The starting design was a 112-residue nanobody that sat against a largely helical surface of the pre-rRNA-processing protein TSR2 from Hamiltosporidium. All structures and binding effects described here were computational predictions, and none was measured.

Target sequence: MNSNVLAEKISVSLRKWTVMKLVKNYIKEESVLDVEKVLLQFFLSLNSKKFKKNEVTEDIAEYLNDFLCKNNVDTEYSSCFNMAVCLVEIYTENIEGKSIIYNEIKSKNEAECEDIETSDDSFSESEE

Starting nanobody: EVQLVESGGGLVQAGGSLRLSCVASGISGKSTAMAWYRQPPGNERDWVATILLHTTAYADSVKGRFTVSRDNAKNTLYLQMNSLEPEDTATYYCWDALYRIWGQGTLVTVSS

Predicted complex (target, then binder):
Amino acid sequence: MNSNVLAEKISVSLRKWTVMKLVKNYIKEESVLDVEKVLLQFFLSLNSKKFKKNEVTEDIAEYLNDFLCKNNVDTEYSSCFNMAVCLVEIYTENIEGKSIIYNEIKSKNEAECEDIETSDDSFSESEE
Amino acid sequence: EVQLVESGGGLVQAGGSLRLSCVASGISGKSTAMAWYRQPPGNERDWVATILLHTTAYADSVKGRFTVSRDNAKNTLYLQMNSLEPEDTATYYCWDALYRIWGQGTLVTVSS
């Protein structure tokens, strides 16, 4: 697994996240880079075949929510949870050499990961 | 003001164990991402372990030997170090990802 590829996927996805795009000029760049580094180190050390997906997802969601709160950004917890789901799914597909979820996020000007299932349905209808 | 204070370092024989503590003050609620780093003599700080709220991650060099845990009632992060090797000799630092702060460090020396 190429750590540079996963690092790029994490960074692009976080920066496309709707709330992060909205507040990007109010949060220090080094703080965002630290979030990216924490997540990368965490994902690279997971046992990809045995990790507790729900628990990891909730922990990442709490971390993202706490990060935003510390920077005086209030958002719904569900937005943090959905972003965490996306990050875990991006990690999982990356292990398999896939970029389906990542490419959907990358193609948008901004993204909310809750819409992944809805976007897949829409994409399937329009493209297939 | 947020402060992190490490303790529990010392001299230990190879194969031995130590438990480090990191007491956090000035943090309201739970810290959702904390880590241990270490700086071997004459080297840069290396990542050792991260704990999110419940889940943990470890550097390959310490997997199976080190365990990070926390006691939220005491605002304390622990690093249990087992099967210590001379290569584990370093100053160990606690780090809080949200506040981006370091503790002062605690020295661990593992003799052969």

Residues are numbered sequentially along each chain, without an antibody scheme. The binder's CDR1 lay against target E62, Y63 and D66, while CDR2 covered F42 and hydrogen-bonded to D59. CDR3 reached from D34 and V38 across to F67 and K70, and the framework met Q41 and S45. Each candidate was made from the best design so far, its parent. Mutated positions always belong to the binder, and their contact partners to the target.

The first candidate combined H54→R, L98→I and Y99→R. H54 had touched E55 and hydrogen-bonded to D59, L98 had packed against Y63, D66, F67 and K70, and Y99 against K70. The predicted verdict was improved binding, and this became the parent. R54 formed salt bridges with E55, E58 and D59, while I98 kept the leucine's partners. Placing a cation among carboxylates probably outweighed the like charges of R99 and K70, although no mutation was tested alone.

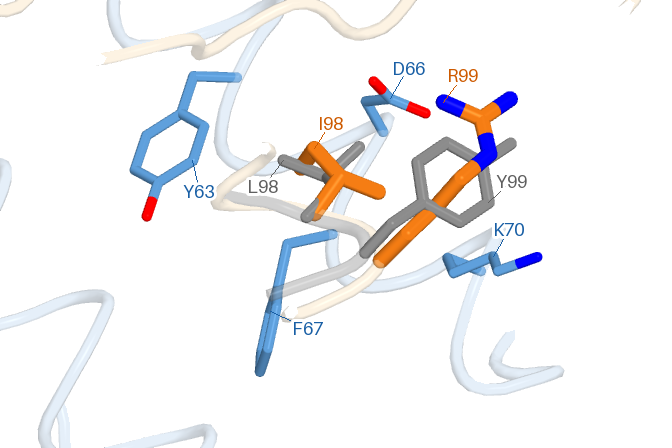
L98→I and Y99→R beside target Y63, D66, F67 and K70, with old side chains gray, new ones orange and target residues blue. Dashes in these pictures mark polar contacts in a single prediction; the text goes by what most predictions agree on, which may be fewer bonds.

L52→G, R54→D and T56→S came next. L52 had nestled among F42, D59, I60 and Y63, R54 had held the salt bridges, and T56 had grazed F42 and S45. With these introduced, binding was expected to weaken greatly. No reliable pose emerged, plausibly because glycine emptied a hydrophobic site while aspartate faced other acids.

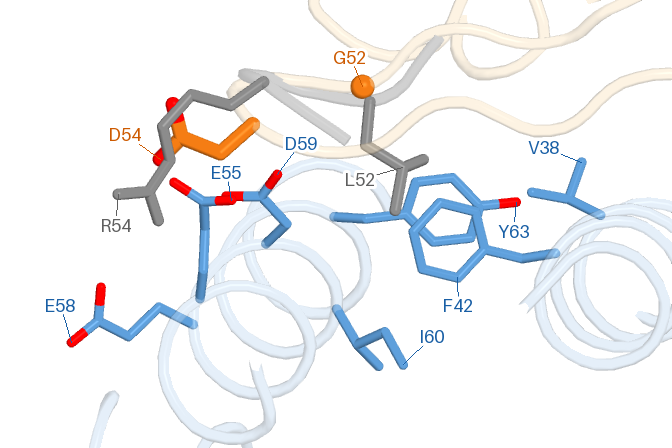
R54→D and L52→G, laid onto the parent's pose near target F42, E55, D59 and Y63.

T32→S, T50→D and L52→R altered the same leucine, a threonine hydrogen-bonded to D66, and another that brushed V38 and Q41. Relative to the parent, the modelled association was far weaker. The binding mode was uncertain, but burying charges near nonpolar side chains would be costly.

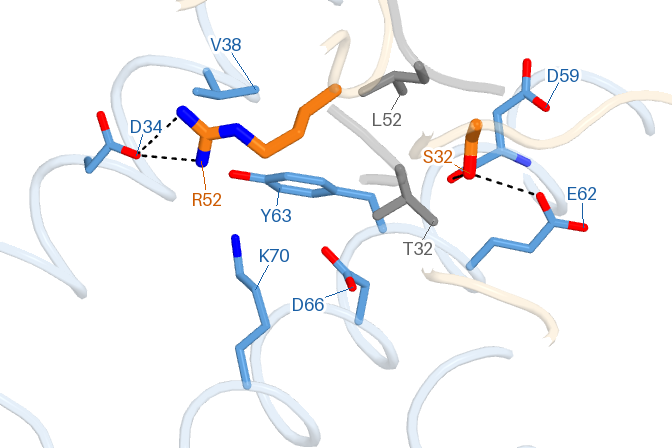
L52→R and T32→S near target V38, D59, Y63 and D66.

S31→R, R54→S and A97→L replaced the salt-bridging arginine and residues that only skimmed D66 and V38, respectively. The computed verdict was much worse binding. L97 packed against V38, but R31 found no stable partner. S54 hydrogen-bonded to D59 without the arginine's ion pairs, a likely source of the loss.

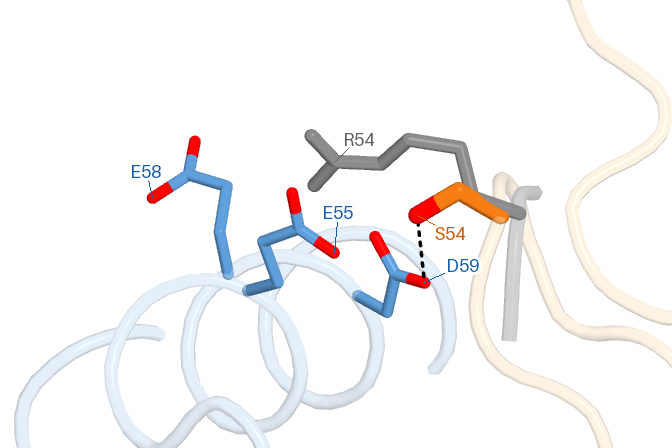
R54→S beside target E55, E58 and D59.

In the candidate with S31→F, L53→I and T56→F, only L53 had made a substantial contact, with E62. Binding was predicted to fall sharply. I53 touched D59 and E62, but neither phenylalanine packed well, and L52 lost D59 and I60. The added bulk may have unsettled CDR2 while burying little surface.

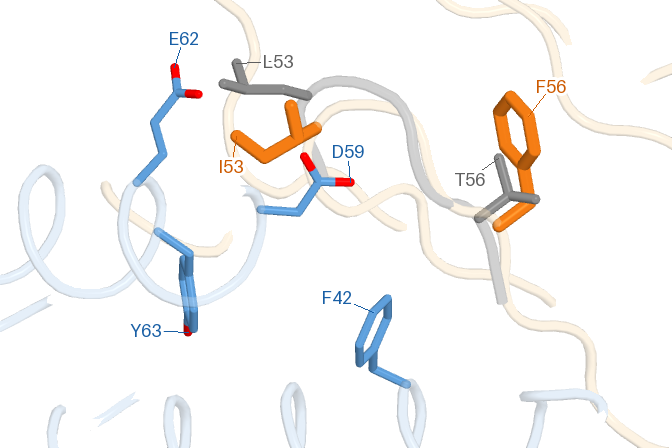
L53→I and T56→F near target F42, D59, E62 and Y63.

S31→P, T32→S, A33→G and L53→G changed residues lying along E62, Y63 and D66, including the alanine packed against Y63. Compared with the parent, the predicted association weakened. S32 kept the hydrogen bonds to D66, but the glycines made only glancing contacts and L52 lost I60. Thinner packing and looser loops were plausible causes.

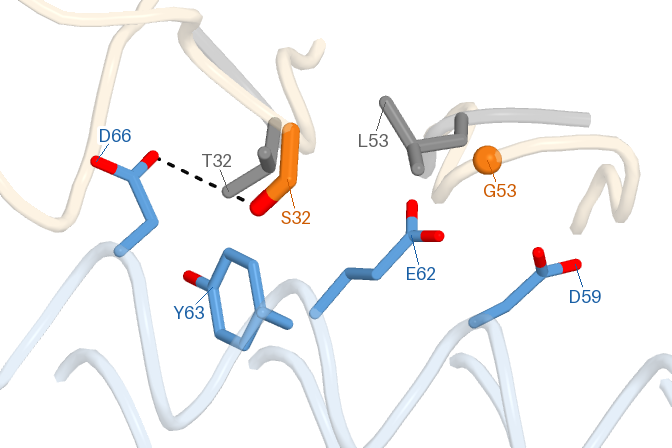
T32→S and L53→G beside target D59, E62, Y63 and D66.

L52→G, L53→D and T56→I replaced the leucine between F42 and Y63, its neighbor on E62, and a peripheral threonine. The prediction was for much poorer binding. No pose could be trusted, though a hydrophobic gap and an acid beside E62 both seemed unfavorable.

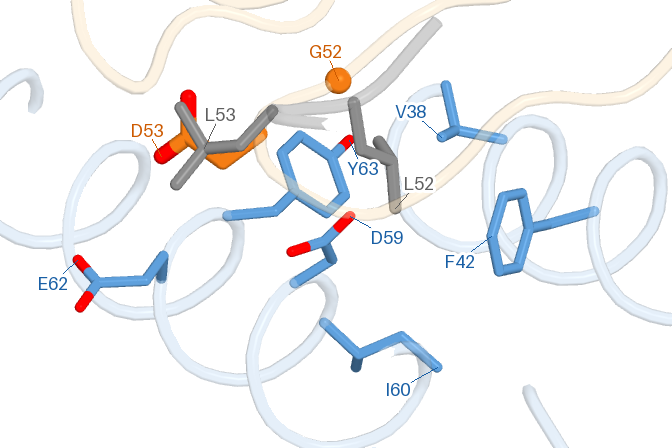
L52→G and L53→D, laid onto the parent's pose near target F42, I60, E62 and Y63.

T32→I, L52→F, W95→F and I98→V touched all three loops. T32 had bonded to D66, L52 and I98 had flanked Y63, and W95 had grazed D34. Once these were introduced, expected binding dropped steeply. I32 lacked the hydroxyl for D66, F52 gained V38 but lost D59 and I60, and V98 no longer reached F67. Shape appeared to matter as well as hydrophobicity.

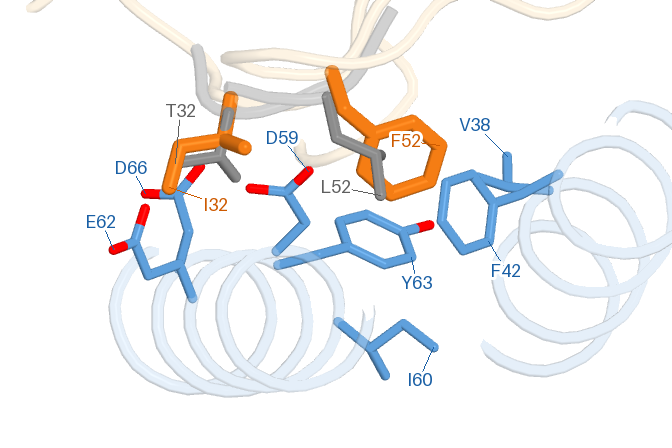
L52→F and T32→I among target V38, F42, Y63 and D66.

Another candidate carried L53→A, T55→S, T56→P and R100→N. L53 had rested on E62, T55 had touched F42 and bonded to D59, T56 had been marginal, and R100 had formed a salt bridge with D34. Relative to the parent, the modelled association strengthened, and all four mutations were carried forward. A53 packed against D59, S55 kept the hydrogen bonds, and R54 gained a salt bridge to E62 while losing that to E55. N100 scarcely met D34, but W95 now packed against D34 and V38. Smaller side chains and a stiffening proline may have seated CDR2 better, though their contributions could not be separated.

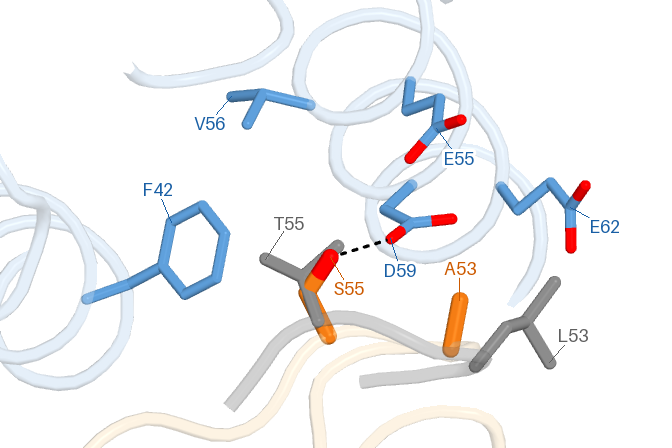
T55→S and L53→A near target F42, E55, D59 and E62.

The new parent received T32→D, L52→Y, A57→H and N100→G. T32 had bonded to D66, L52 and A57 had packed against F42, and N100 had skimmed D34. The computed verdict was far worse binding. No dependable pose was found; an acid facing D66 and crowding around F42 were possible reasons.

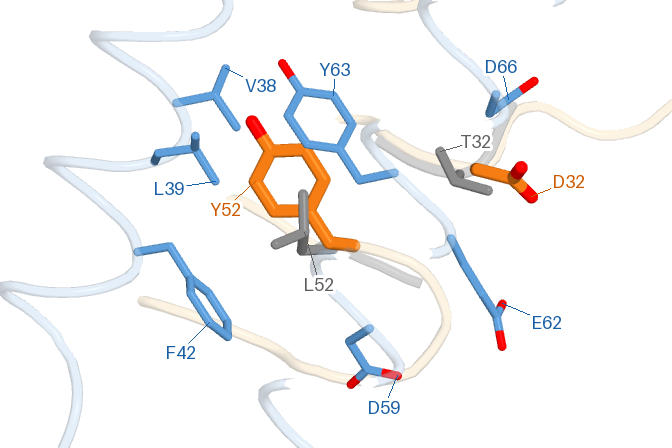
L52→Y and T32→D, laid onto the parent's pose near target F42, E62, Y63 and D66.

S31→D, T50→I and L52→K replaced light contacts with D66 and Q41, along with the leucine now held by F42, I60 and Y63. With these in place, binding was expected to weaken severely. The pose was again unresolved. Like arginine, lysine probably suited the hydrophobic site poorly.

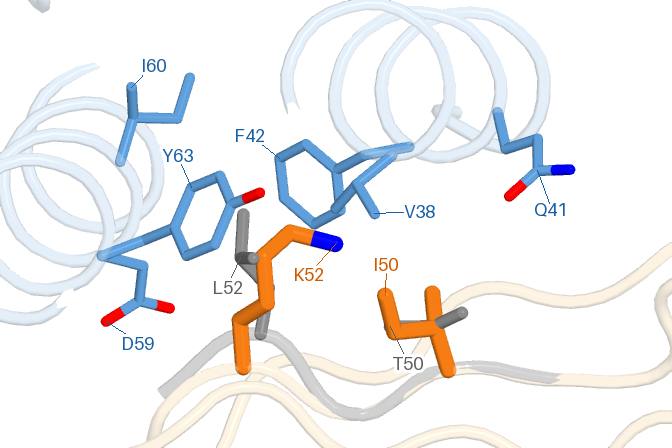
L52→K and T50→I, laid onto the parent's pose near target Q41, F42, I60 and Y63.

R54→Q, A57→S, W95→K and I98→W changed the partner of D59 and E62, the alanine on F42, the tryptophan on D34 and V38, and the isoleucine beside F67. Against the parent, the predicted association was much weaker. Without a credible pose, lost charge pairing and disrupted CDR3 packing remained conjectures.

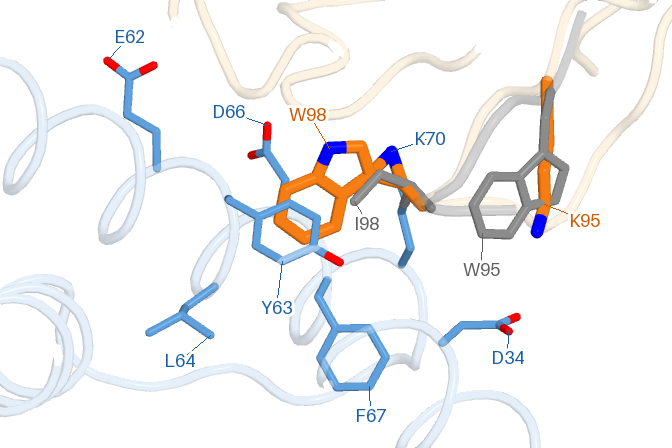
I98→W and W95→K near target D34, Y63, F67 and K70.

The next set was S31→K, Y58→R, I98→G and R99→L. S31 had brushed D66, Y58 had made a backbone hydrogen bond to S45, I98 had packed from Y63 to K70, and R99 had lain against K70. Predicted binding worsened greatly. The nanobody shifted, T32 lost D66, L99 had no lasting contact, and G98 offered only a backbone bond to K70. Removing the isoleucine probably cost an anchor.

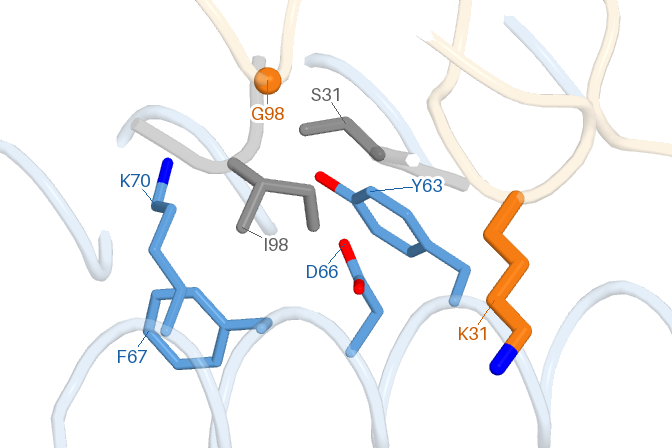
I98→G and S31→K beside target Y63, D66, F67 and K70.

K30→R, T50→I and I98→E altered that isoleucine and residues at the fringes of D66 and Q41. Introducing them was expected to reduce binding considerably. I50 gained V38 and F42, and E98 paired with K70, but the glutamate lost F67 and lay close to D66. A salt bridge apparently could not repay repulsion and lost nonpolar packing.

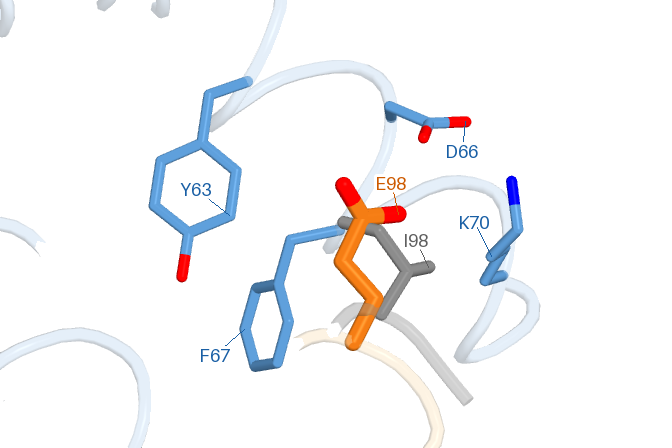
I98→E beside target Y63, D66, F67 and K70.

L52→F, S55→N and N100→M replaced the leucine on F42, I60 and Y63, the serine bonded to D59, and the asparagine near D34. Relative to the parent, the computed association was far weaker. F52 added V38, L39 and D59, and M100 packed against D34 and F67. However, N55 made no hydrogen bond to D59 and T32 slipped from D66, suggesting that extra packing came at the expense of polar contacts.

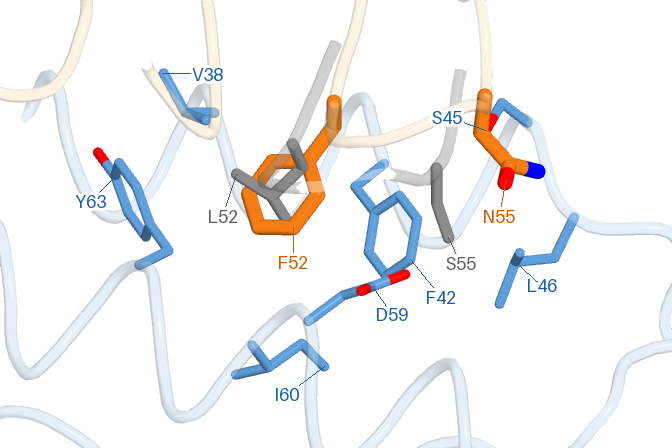
L52→F and S55→N among target V38, F42, D59, I60 and Y63.

R54→S, S55→N and W95→Y changed the arginine bridging D59 and E62, the serine bonded to D59, and the tryptophan covering D34 and V38. The predicted verdict was a large loss of binding. N55 did bond to D59 this time, as did S54, and Y95 bonded to D34. Neutral hydrogen bonds seemed a poor exchange for salt bridges and tryptophan packing.

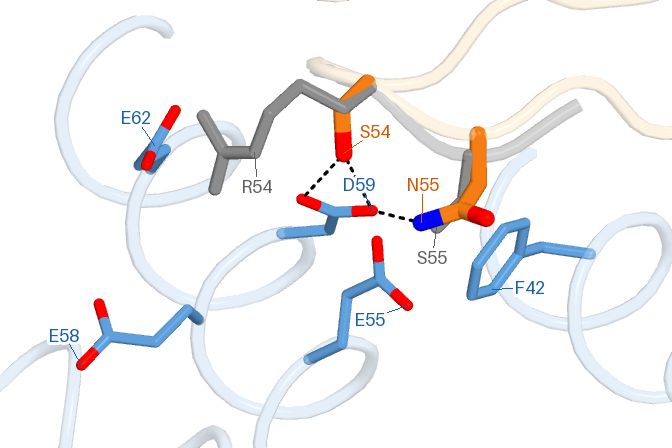
S55→N and R54→S near target F42, D59 and E62.

T32→V, L52→M and S55→D replaced the hydroxyl-bearing partners of D66 and D59 and the leucine beside I60. With these introduced, binding was expected to weaken. M52 retained the leucine's contacts, but V32 and D55 kept only their backbone hydrogen bonds, and D55 sat near E55 and D59. Missing hydroxyls and charge repulsion were the likely penalties.

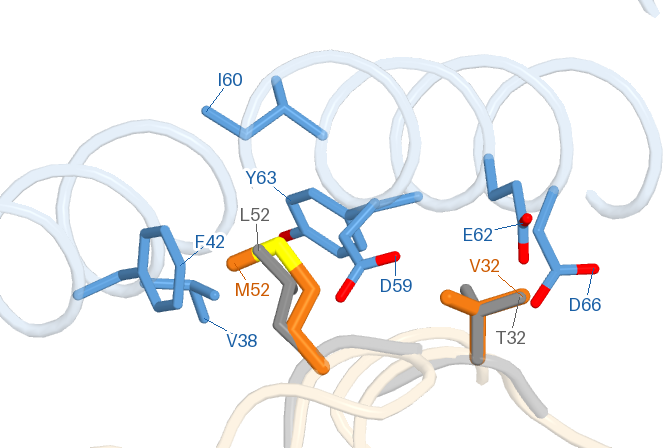
L52→M and T32→V among target F42, I60, Y63 and D66.

The best design overall therefore carried L53→A, H54→R, T55→S, T56→P, L98→I, Y99→R and R100→N. Its interface was modelled with confidence, and its predicted binding was far better than that of the start.

Final nanobody: EVQLVESGGGLVQAGGSLRLSCVASGISGKSTAMAWYRQPPGNERDWVATILARSPAYADSVKGRFTVSRDNAKNTLYLQMNSLEPEDTATYYCWDAIRNIWGQGTLVTVSS

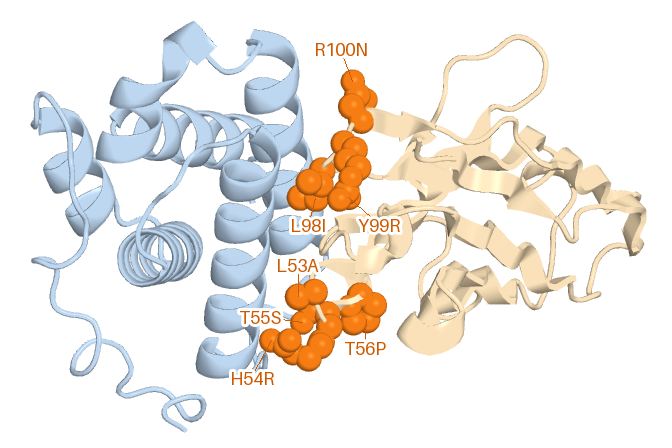
The final complex, with the target pale blue, the binder pale orange and side chains differing from the start as orange spheres.

The predictions favored a binder that gave this target aliphatic packing bordered by well-placed polar groups. Leucine at binder position 52 fitted target F42, I60 and Y63, isoleucine at 98 covered Y63, F67 and K70, and tryptophan at 95 lay over D34 and V38. The acidic rim was best met by arginine at 54, pairing with D59 and E62, and by small hydroxyl side chains, serine at 55 for D59 and threonine at 32 for D66. Alanines at 33, 53 and 57 completed the fit.

Because mutations always came in groups, each preference remained an inference. The predictions argued against glycine, charged or aromatic residues at 52 and 98, against giving up the positive charge at 54, and against acids facing D59, E62 or D66. Added bulk that gained contacts while displacing the existing ones was also disfavored.